Target, an RNA polymerase sigma factor 70 region 4 type 2 domain-containing protein from unclassified Acidobacteriota: MKRTDTSALVEQARAGSAGALDALYGRCAGKLLPLIRLRMGRSLRTELESRDILQAVLLKSFERFEQFHGSETRSLMAWLARIAENEIRDRADYQGRGRRDAARRAPLEEAEALPGPVRSALTQAILNEQARRVEQALEALADGHREIILLRQFEELTFPEIAARLGKTEDACRMAFARAMTALTLQLATRT

Starting nanobody: QVQLQESGGGLVQPGGSLRLSCAASGFPLLFFAMGWFRQAPGKEREFVAASSSSSGSTNYADSVKGRFTISTDNAKNTVYLQMNSLNSGDTAVYYCAADLIILFWSRRADSYFYWGQGTQVTVSS

Predicted complex (target, then binder):
Amino acid sequence: MKRTDTSALVEQARAGSAGALDALYGRCAGKLLPLIRLRMGRSLRTELESRDILQAVLLKSFERFEQFHGSETRSLMAWLARIAENEIRDRADYQGRGRRDAARRAPLEEAEALPGPVRSALTQAILNEQARRVEQALEALADGHREIILLRQFEELTFPEIAARLGKTEDACRMAFARAMTALTLQLATRT
Amino acid sequence: QVQLQESGGGLVQPGGSLRLSCAASGFPLLFFAMGWFRQAPGKEREFVAASSSSSGSTNYADSVKGRFTISTDNAKNTVYLQMNSLNSGDTAVYYCAADLIILFWSRRADSYFYWGQGTQVTVSS
Repeated sequence: MKRTDTSALVEQARAGSAGALDALYGRCAGKLLPLIRLRMGRSLRTELESRDILQAVLLKSFERFEQFHGSETRSLMAWLARIAENEIRDRADYQGRGRRDAARRAPLEEAEALPGPVRSALTQAILNEQARRVEQALEALADGHREIILLRQFEELTFPEIAARLGKTEDACRMAFARAMTALTLQLATRT
Repeated sequence: QVQLQESGGGLVQPGGSLRLSCAASGFPLLFFAMGWFRQAPGKEREFVAASSSSSGSTNYADSVKGRFTISTDNAKNTVYLQMNSLNSGDTAVYYCAADLIILFWSRRADSYFYWGQGTQVTVSS
């Protein structure tokens, strides 16, 4: 069962439509950058590092697009979030070993070689002021509020999936999500 | 304190037009995706139209494409649904919906967190 509006775009992209692929990556990238930044933790979060991670995630997903299976990976955003988690972990491990210069230089200097859909999506995500405002509001929330919103609205998981992941009942997750969304709405109102 | 209030429903003859309004209070529309859904008696709520504030893009159910137009007025914090060439299949309660995180349009009702109370549209001769 597909949870998102991306299913038609995925099918068209698999059939070779370049326009569908652009639209698909554009839809996903606006959520990906805030998700990456909020998952990184503040000590690792810089503009350069978060953009570099986003680029790596988009590029890996582009190269591996045929491996995405809607029936087994229930949400494209959940699949992308998994790639992002791995990338964040790998960069935290690498930084702990002190070998940062070569890896950092190579991704940044090759931006012009990116596939068109990846480059377009990266640019749009970086310029998305609305997504940045949502990110800032989410950062101001209690950890539990932020996490359930990320799972529901950014990873686009169903409440059964969230319940399984958090070890809670579906009803508890629905109630926690409602409280979290109320808190987010208040944070957004104070930032305008 | 987030509220959505629909208005503009009513009785109309086949072929006629109505314009629905959805006034939002308690939050700015620029943070939200907006959608219109409808529900006829005994049926499930179905998608009508959606717009994305970030991209300006819109999407329509096939049954209304070419006849209905969604638009927004950020200065008035209001979303509109212009409905033309109405027929009996359009009779339903129409709901306005909004979500904070959907930066693009969505056709799924369960993607929207905030809902209005609904306004009745009746198409009959």

The site is largely helical. Initially, the nanobody's CDR3 covers a hydrophobic patch around target Phe177, Met181 and Leu184 and reaches polar Gln153, while CDR1 lies near target Gln130 and Leu188. Numbering is sequential along each chain. All structures and binding outcomes are computed, and none has been tested experimentally.

## Mutant 1: position 100

Aspartate in place of Leu100 in CDR3 is predicted to bind far worse. The leucine rests against target Met181, Leu184, Thr185 and Leu188, whereas the mutant cannot be placed reliably. Burying a charge in this patch is probably costly.

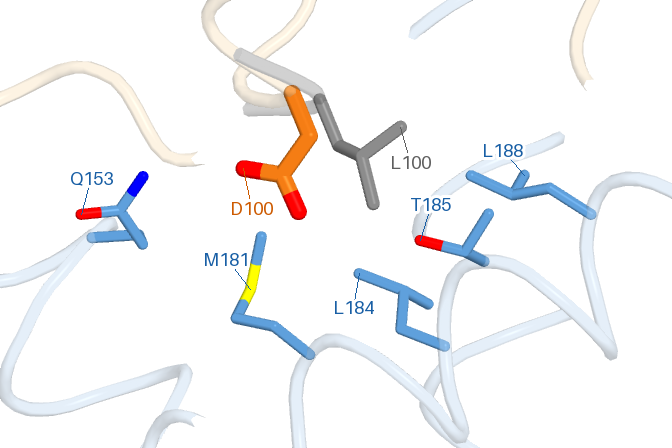
Aspartate (orange) in place of Leu100 (gray), overlaid on the earlier pose, with target Met181, Leu184 and Leu188 (blue). Throughout, dashed lines are the polar contacts of just the one model drawn; the discussion ignores those that don't recur across predictions.

## Mutant 2: positions 100 and 113

With isoleucine in place of both Leu100 and Phe113 in CDR3, computed binding falls sharply. Phe113 originally contacts target Phe177, Ala178 and Met181. No dependable pose remains, suggesting that hydrophobicity without the matching shape is insufficient.

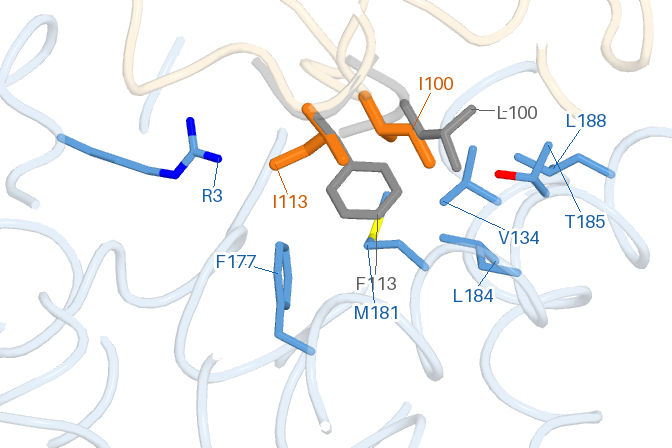
Isoleucine in place of Leu100 and Phe113, with target Phe177, Met181 and Leu184.

## Mutant 3: positions 106 and 113

The calculation strongly disfavors threonine in place of Ser106 with leucine in place of Phe113. The CDR3 serine hydrogen-bonds to target Asp5, and the ring meets the hydrophobic patch. The mutant's placement is too uncertain to show which contact suffers.

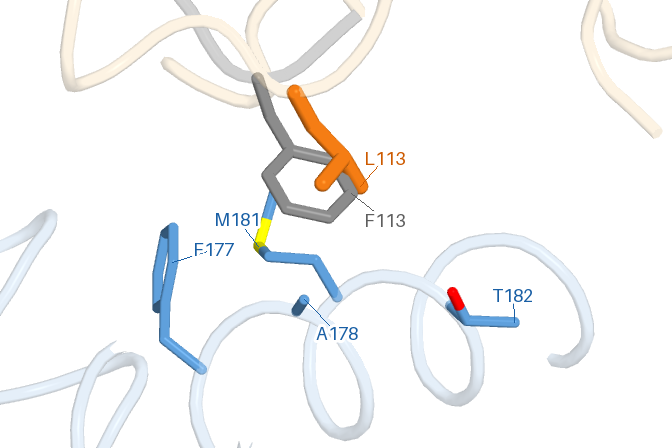
Leucine in place of Phe113, with target Phe177, Ala178 and Met181.

## Mutant 4: positions 103 and 104

Glycine in place of both Leu103 and Phe104 in CDR3 is predicted to bind better. Leu103 gives up target Ala131, and Phe104 gives up target Gly26 and Arg27; the glycines make little contact. The pose shifts, bringing binder Pro28 onto target Leu188 and Ala189, and binder Phe31 onto target Val134. A smaller, more flexible loop may permit this reseating. Both changes are kept.

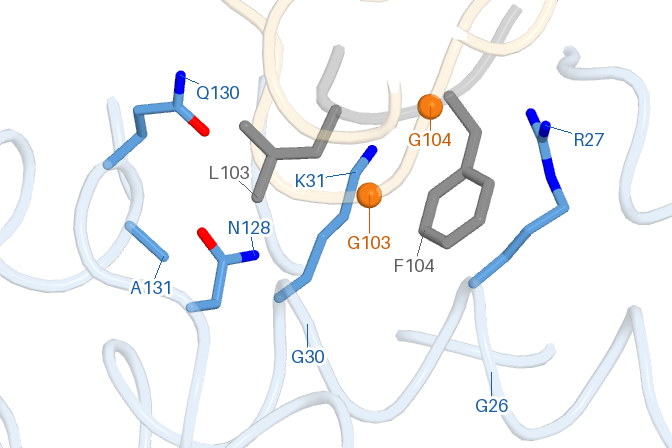
Glycine in place of Leu103 and Phe104, with target Gly26, Arg27 and Ala131.

## Mutant 5: position 30

Serine in place of Leu30 in CDR1 has a positive predicted effect and is carried forward. The leucine lies against target Gln130, while the serine has no stable partner. The contacts do not explain the gain.

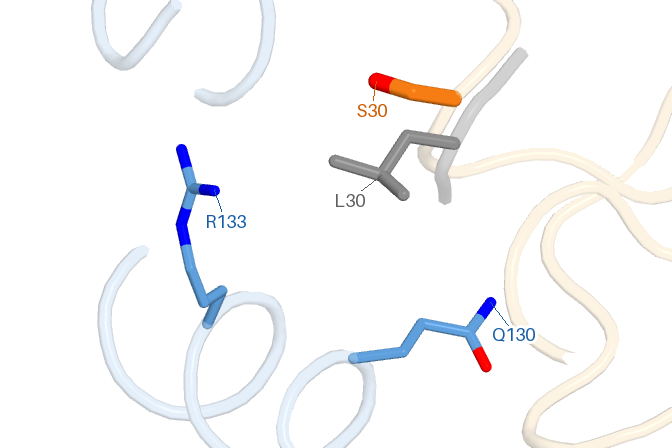
Serine in place of Leu30, with target Gln130 and Arg133.

## Mutant 6: positions 31 and 113

With tyrosine in place of Phe31 and asparagine in place of Phe113, computed binding drops far below that of the best design so far. The CDR1 tyrosine retains target Arg133 and Leu188. The asparagine hydrogen-bonds to target Gln153 but leaves Ala178 and Met181, and binder Tyr114 loses its hydrogen bonds.

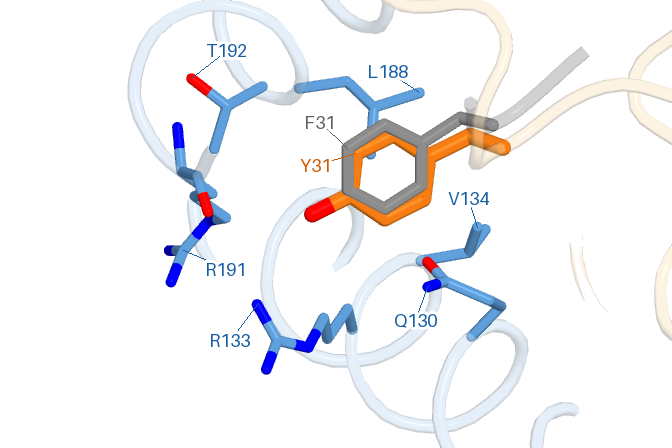
Tyrosine in place of Phe31, with target Arg133, Val134 and Leu188.

## Mutant 7: positions 29 and 113

Isoleucine in place of Leu29, with asparagine in place of Phe113, is strongly disfavored by the calculation. Neither residue at CDR1 position 29 engages the target steadily. The asparagine only grazes target Phe177, and binder Tyr114 again loses its hydrogen bonds.

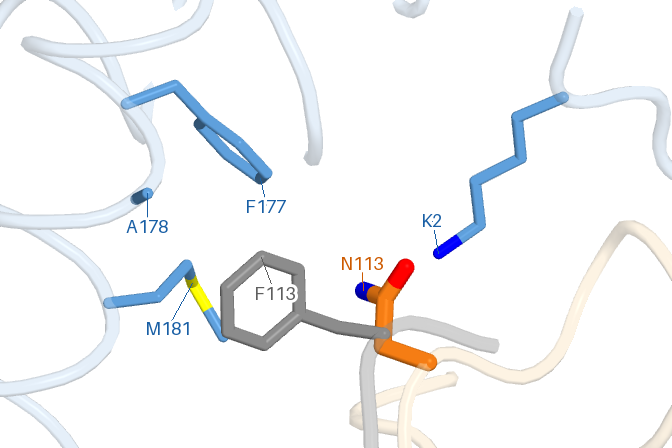
Asparagine in place of Phe113, with target Phe177, Ala178 and Met181.

## Mutant 8: position 113

Asparagine in place of Phe113, alone, is predicted to bind far worse. It trades packing against target Ala178 and Met181 for a hydrogen bond to Gln153, apparently a poor exchange. This change could account for both preceding losses.

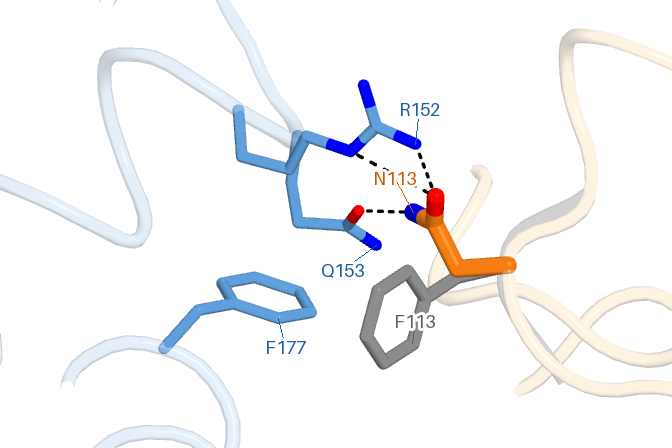
Asparagine in place of Phe113, with the old binder overlaid on the new pose near target Gln153 and Phe177.

## Mutant 9: positions 33 and 105

With tyrosine in place of Ala33 in CDR1 and phenylalanine in place of Trp105 in CDR3, computed binding goes up. Neither new residue holds a target contact, and the backbone hydrogen bond from position 105 to target Arg27 disappears. Binder Ser30 now meets target Gln130, but the cause of the gain is unclear. Both changes join the best design so far.

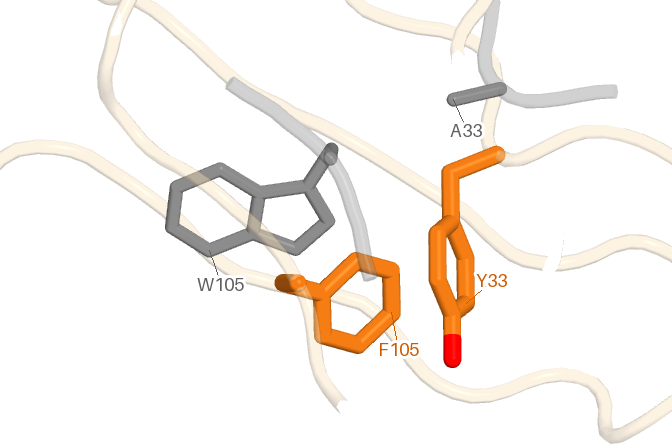
Tyrosine in place of Ala33 and phenylalanine in place of Trp105, with no target residue close enough to draw.

## Mutant 10: positions 101 and 102

Valine in place of Ile101 with arginine in place of Ile102, both in CDR3, has a large negative predicted effect. Ile101 contacts target Gln130, and Ile102 sits among target Lys31, Ala131, Val134 and Phe154. The mutant finds no reliable pose, possibly because arginine brings positive charge into a mostly nonpolar site beside a lysine.

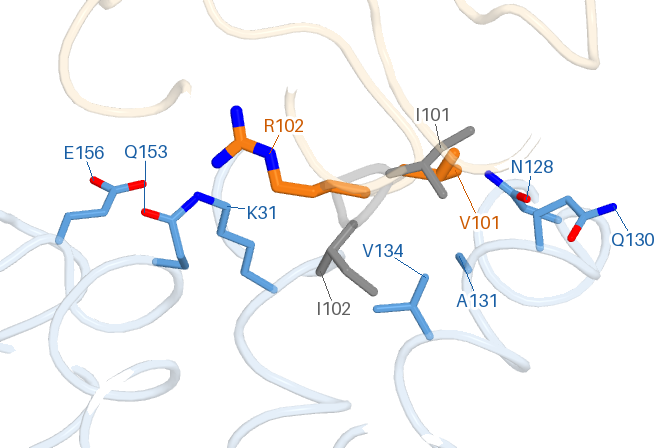
Valine in place of Ile101 and arginine in place of Ile102, overlaid on the earlier pose near target Lys31, Gln130 and Val134.

## Mutant 11: positions 27 and 113

Leucine in place of both Phe27 and Phe113 is predicted to bind worse. CDR1 position 27 only brushes target Thr185 either way. Leu113 keeps target Phe177 and Met181 but misses Ala178, and binder Leu100 loses target Gln153 and Met181.

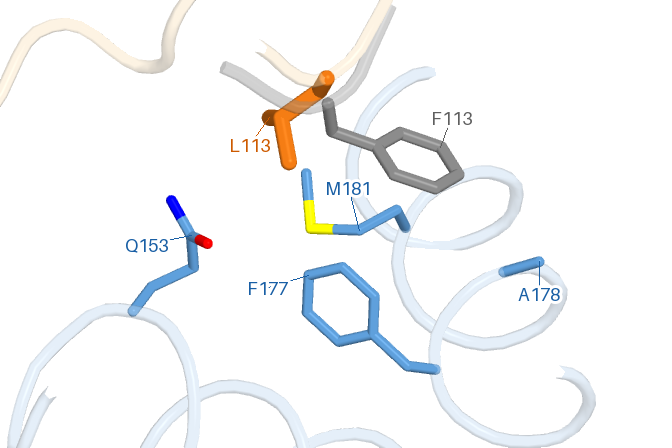
Leucine in place of Phe113, with target Phe177, Ala178 and Met181.

## Mutant 12: positions 103 and 111

With tryptophan in place of Gly103 and leucine in place of Ser111 in CDR3, computed binding goes down steeply. Where glycine makes little contact, tryptophan meets target Lys31, Val134 and Phe154. Leu111 keeps the backbone hydrogen bond to target Gln153 and adds contact with Glu156. The pose shifts and binder Ile102 loses target Lys31, hinting at competition with the tryptophan for space.

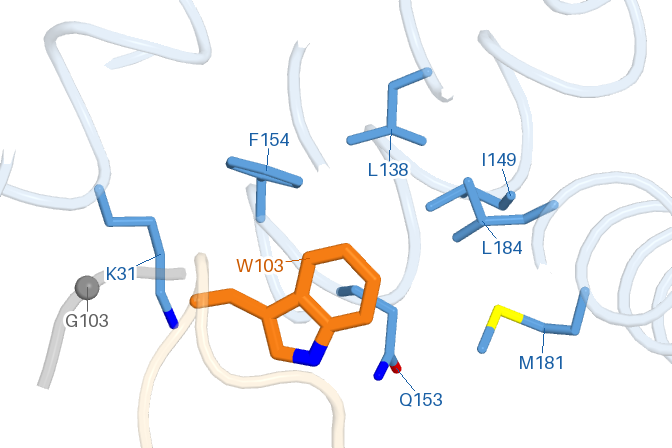
Tryptophan in place of Gly103, with target Lys31 and Phe154.

## Mutant 13: positions 103 and 108

Glutamine in place of Gly103 with histidine in place of Arg108 is heavily disfavored by the calculation. The glutamine leans on target Lys31. CDR3 position 108 exchanges its salt bridge with target Glu156 for contacts with target Arg3, Thr4 and Asp5, which may not repay the lost charge pairing.

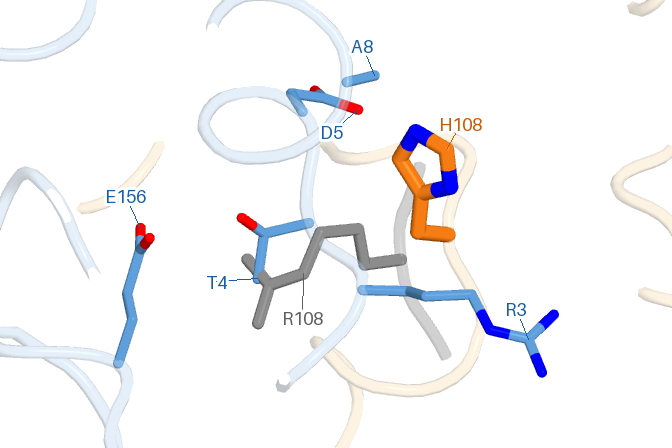
Histidine in place of Arg108, with target Arg3, Asp5 and Glu156.

## Mutant 14: positions 31 and 32

Tryptophan in place of Phe31 with histidine in place of Phe32, both in CDR1, is predicted to bind much worse. The larger ring leaves target Gln130 and Val134 for Arg191 and Thr192, perhaps because it outgrows the original site. Position 32 still only skims target Thr185.

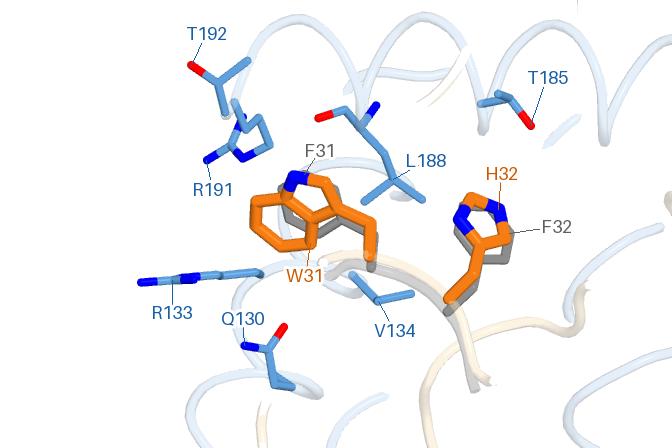
Tryptophan in place of Phe31 and histidine in place of Phe32, with target Val134, Thr185 and Leu188.

## Mutant 15: positions 113 and 114

For isoleucine in place of both Phe113 and Tyr114 in CDR3, the predicted effect is strongly negative. Ile113 gains target Gln153 but loses Ala178. Ile114, lacking a hydroxyl, forfeits the tyrosine's hydrogen bonds to target Thr185 and the Met181 backbone.

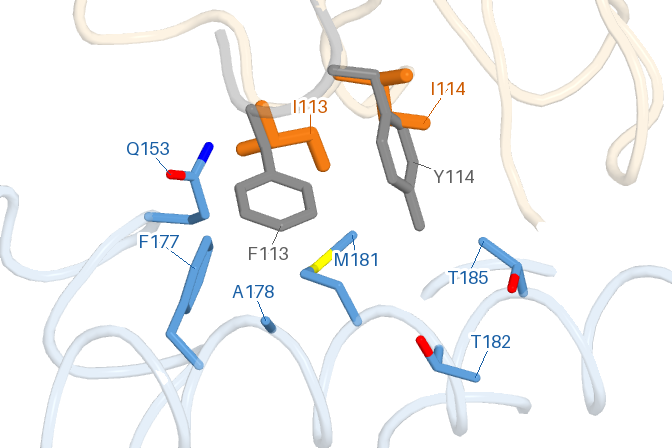
Isoleucine in place of Phe113 and Tyr114, with target Phe177, Met181 and Thr185.

## Mutant 16: position 113

Leucine in place of Phe113, alone, lowers computed binding greatly. It retains target Phe177 and Met181 but loses Ala178, suggesting that it cannot cover the surface as the ring does. The contacts do not explain why the loss is milder in mutant 11.

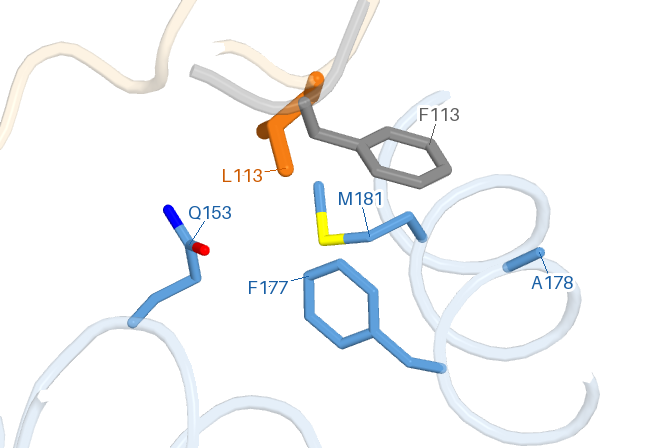
Leucine in place of Phe113, with target Gln153, Phe177, Ala178 and Met181.

## Mutant 17: positions 27 and 99

Asparagine in place of Phe27 with serine in place of Asp99 is disfavored by the calculation. Asn27 makes fuller contact with target Thr185, and Ser99 in CDR3 preserves the hydrogen bond to target Gln153. Binder Tyr114 loses its bond to target Thr185, which may contribute.

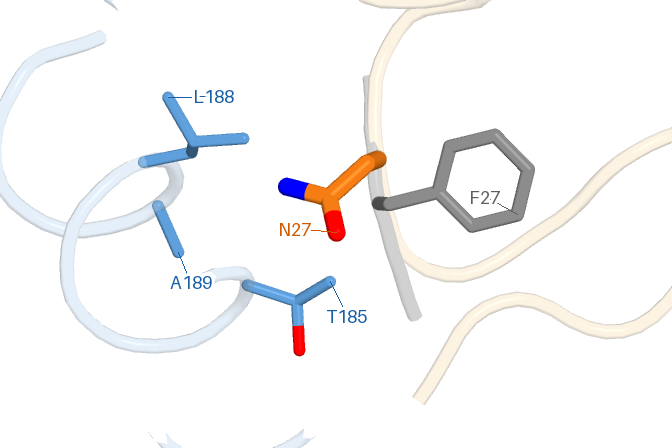
Asparagine in place of Phe27, with target Thr185, Leu188 and Ala189.

## Final design and target preferences

Mutant 9 is the best design overall: QVQLQESGGGLVQPGGSLRLSCAASGFPLSFFYMGWFRQAPGKEREFVAASSSSSGSTNYADSVKGRFTISTDNAKNTVYLQMNSLNSGDTAVYYCAADLIIGGFSRRADSYFYWGQGTQVTVSS

It carries Ser30, Tyr33, Gly103, Gly104 and Phe105, and is predicted to bind far better than the starting nanobody, with moderate confidence in the modelled interface.

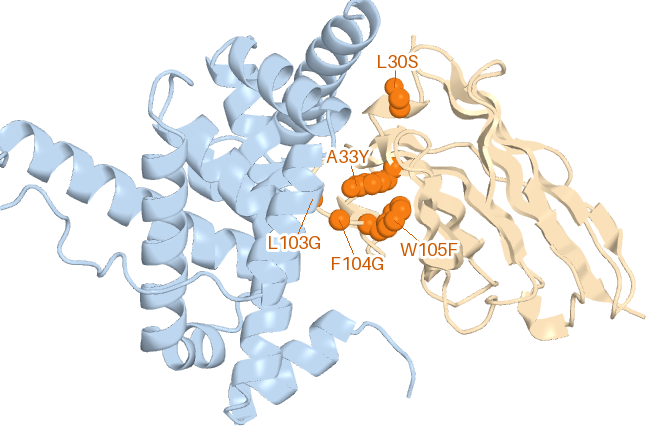
The final complex, with the target pale blue, the binder pale orange and side chains that differ from the start as orange spheres.

The predictions favor a hydrophobic CDR3 core, with phenylalanine at 113 against target Phe177, Ala178 and Met181, and leucine at 100 against target Met181 and Leu184. Paired changes suggest, less directly, keeping binder Ile102 and Phe31 around target Val134, a tyrosine at 114 to hydrogen-bond with target Thr185, and an arginine at 108 to pair with target Glu156. Small residues are favored at binder position 30 and, jointly, at 103 and 104.

The calculation disfavors aspartate at 100 and smaller aliphatic or polar residues at 113. Charge at 102 and added bulk at 31 or 103 also appear unfavorable, although each is tested only alongside another change.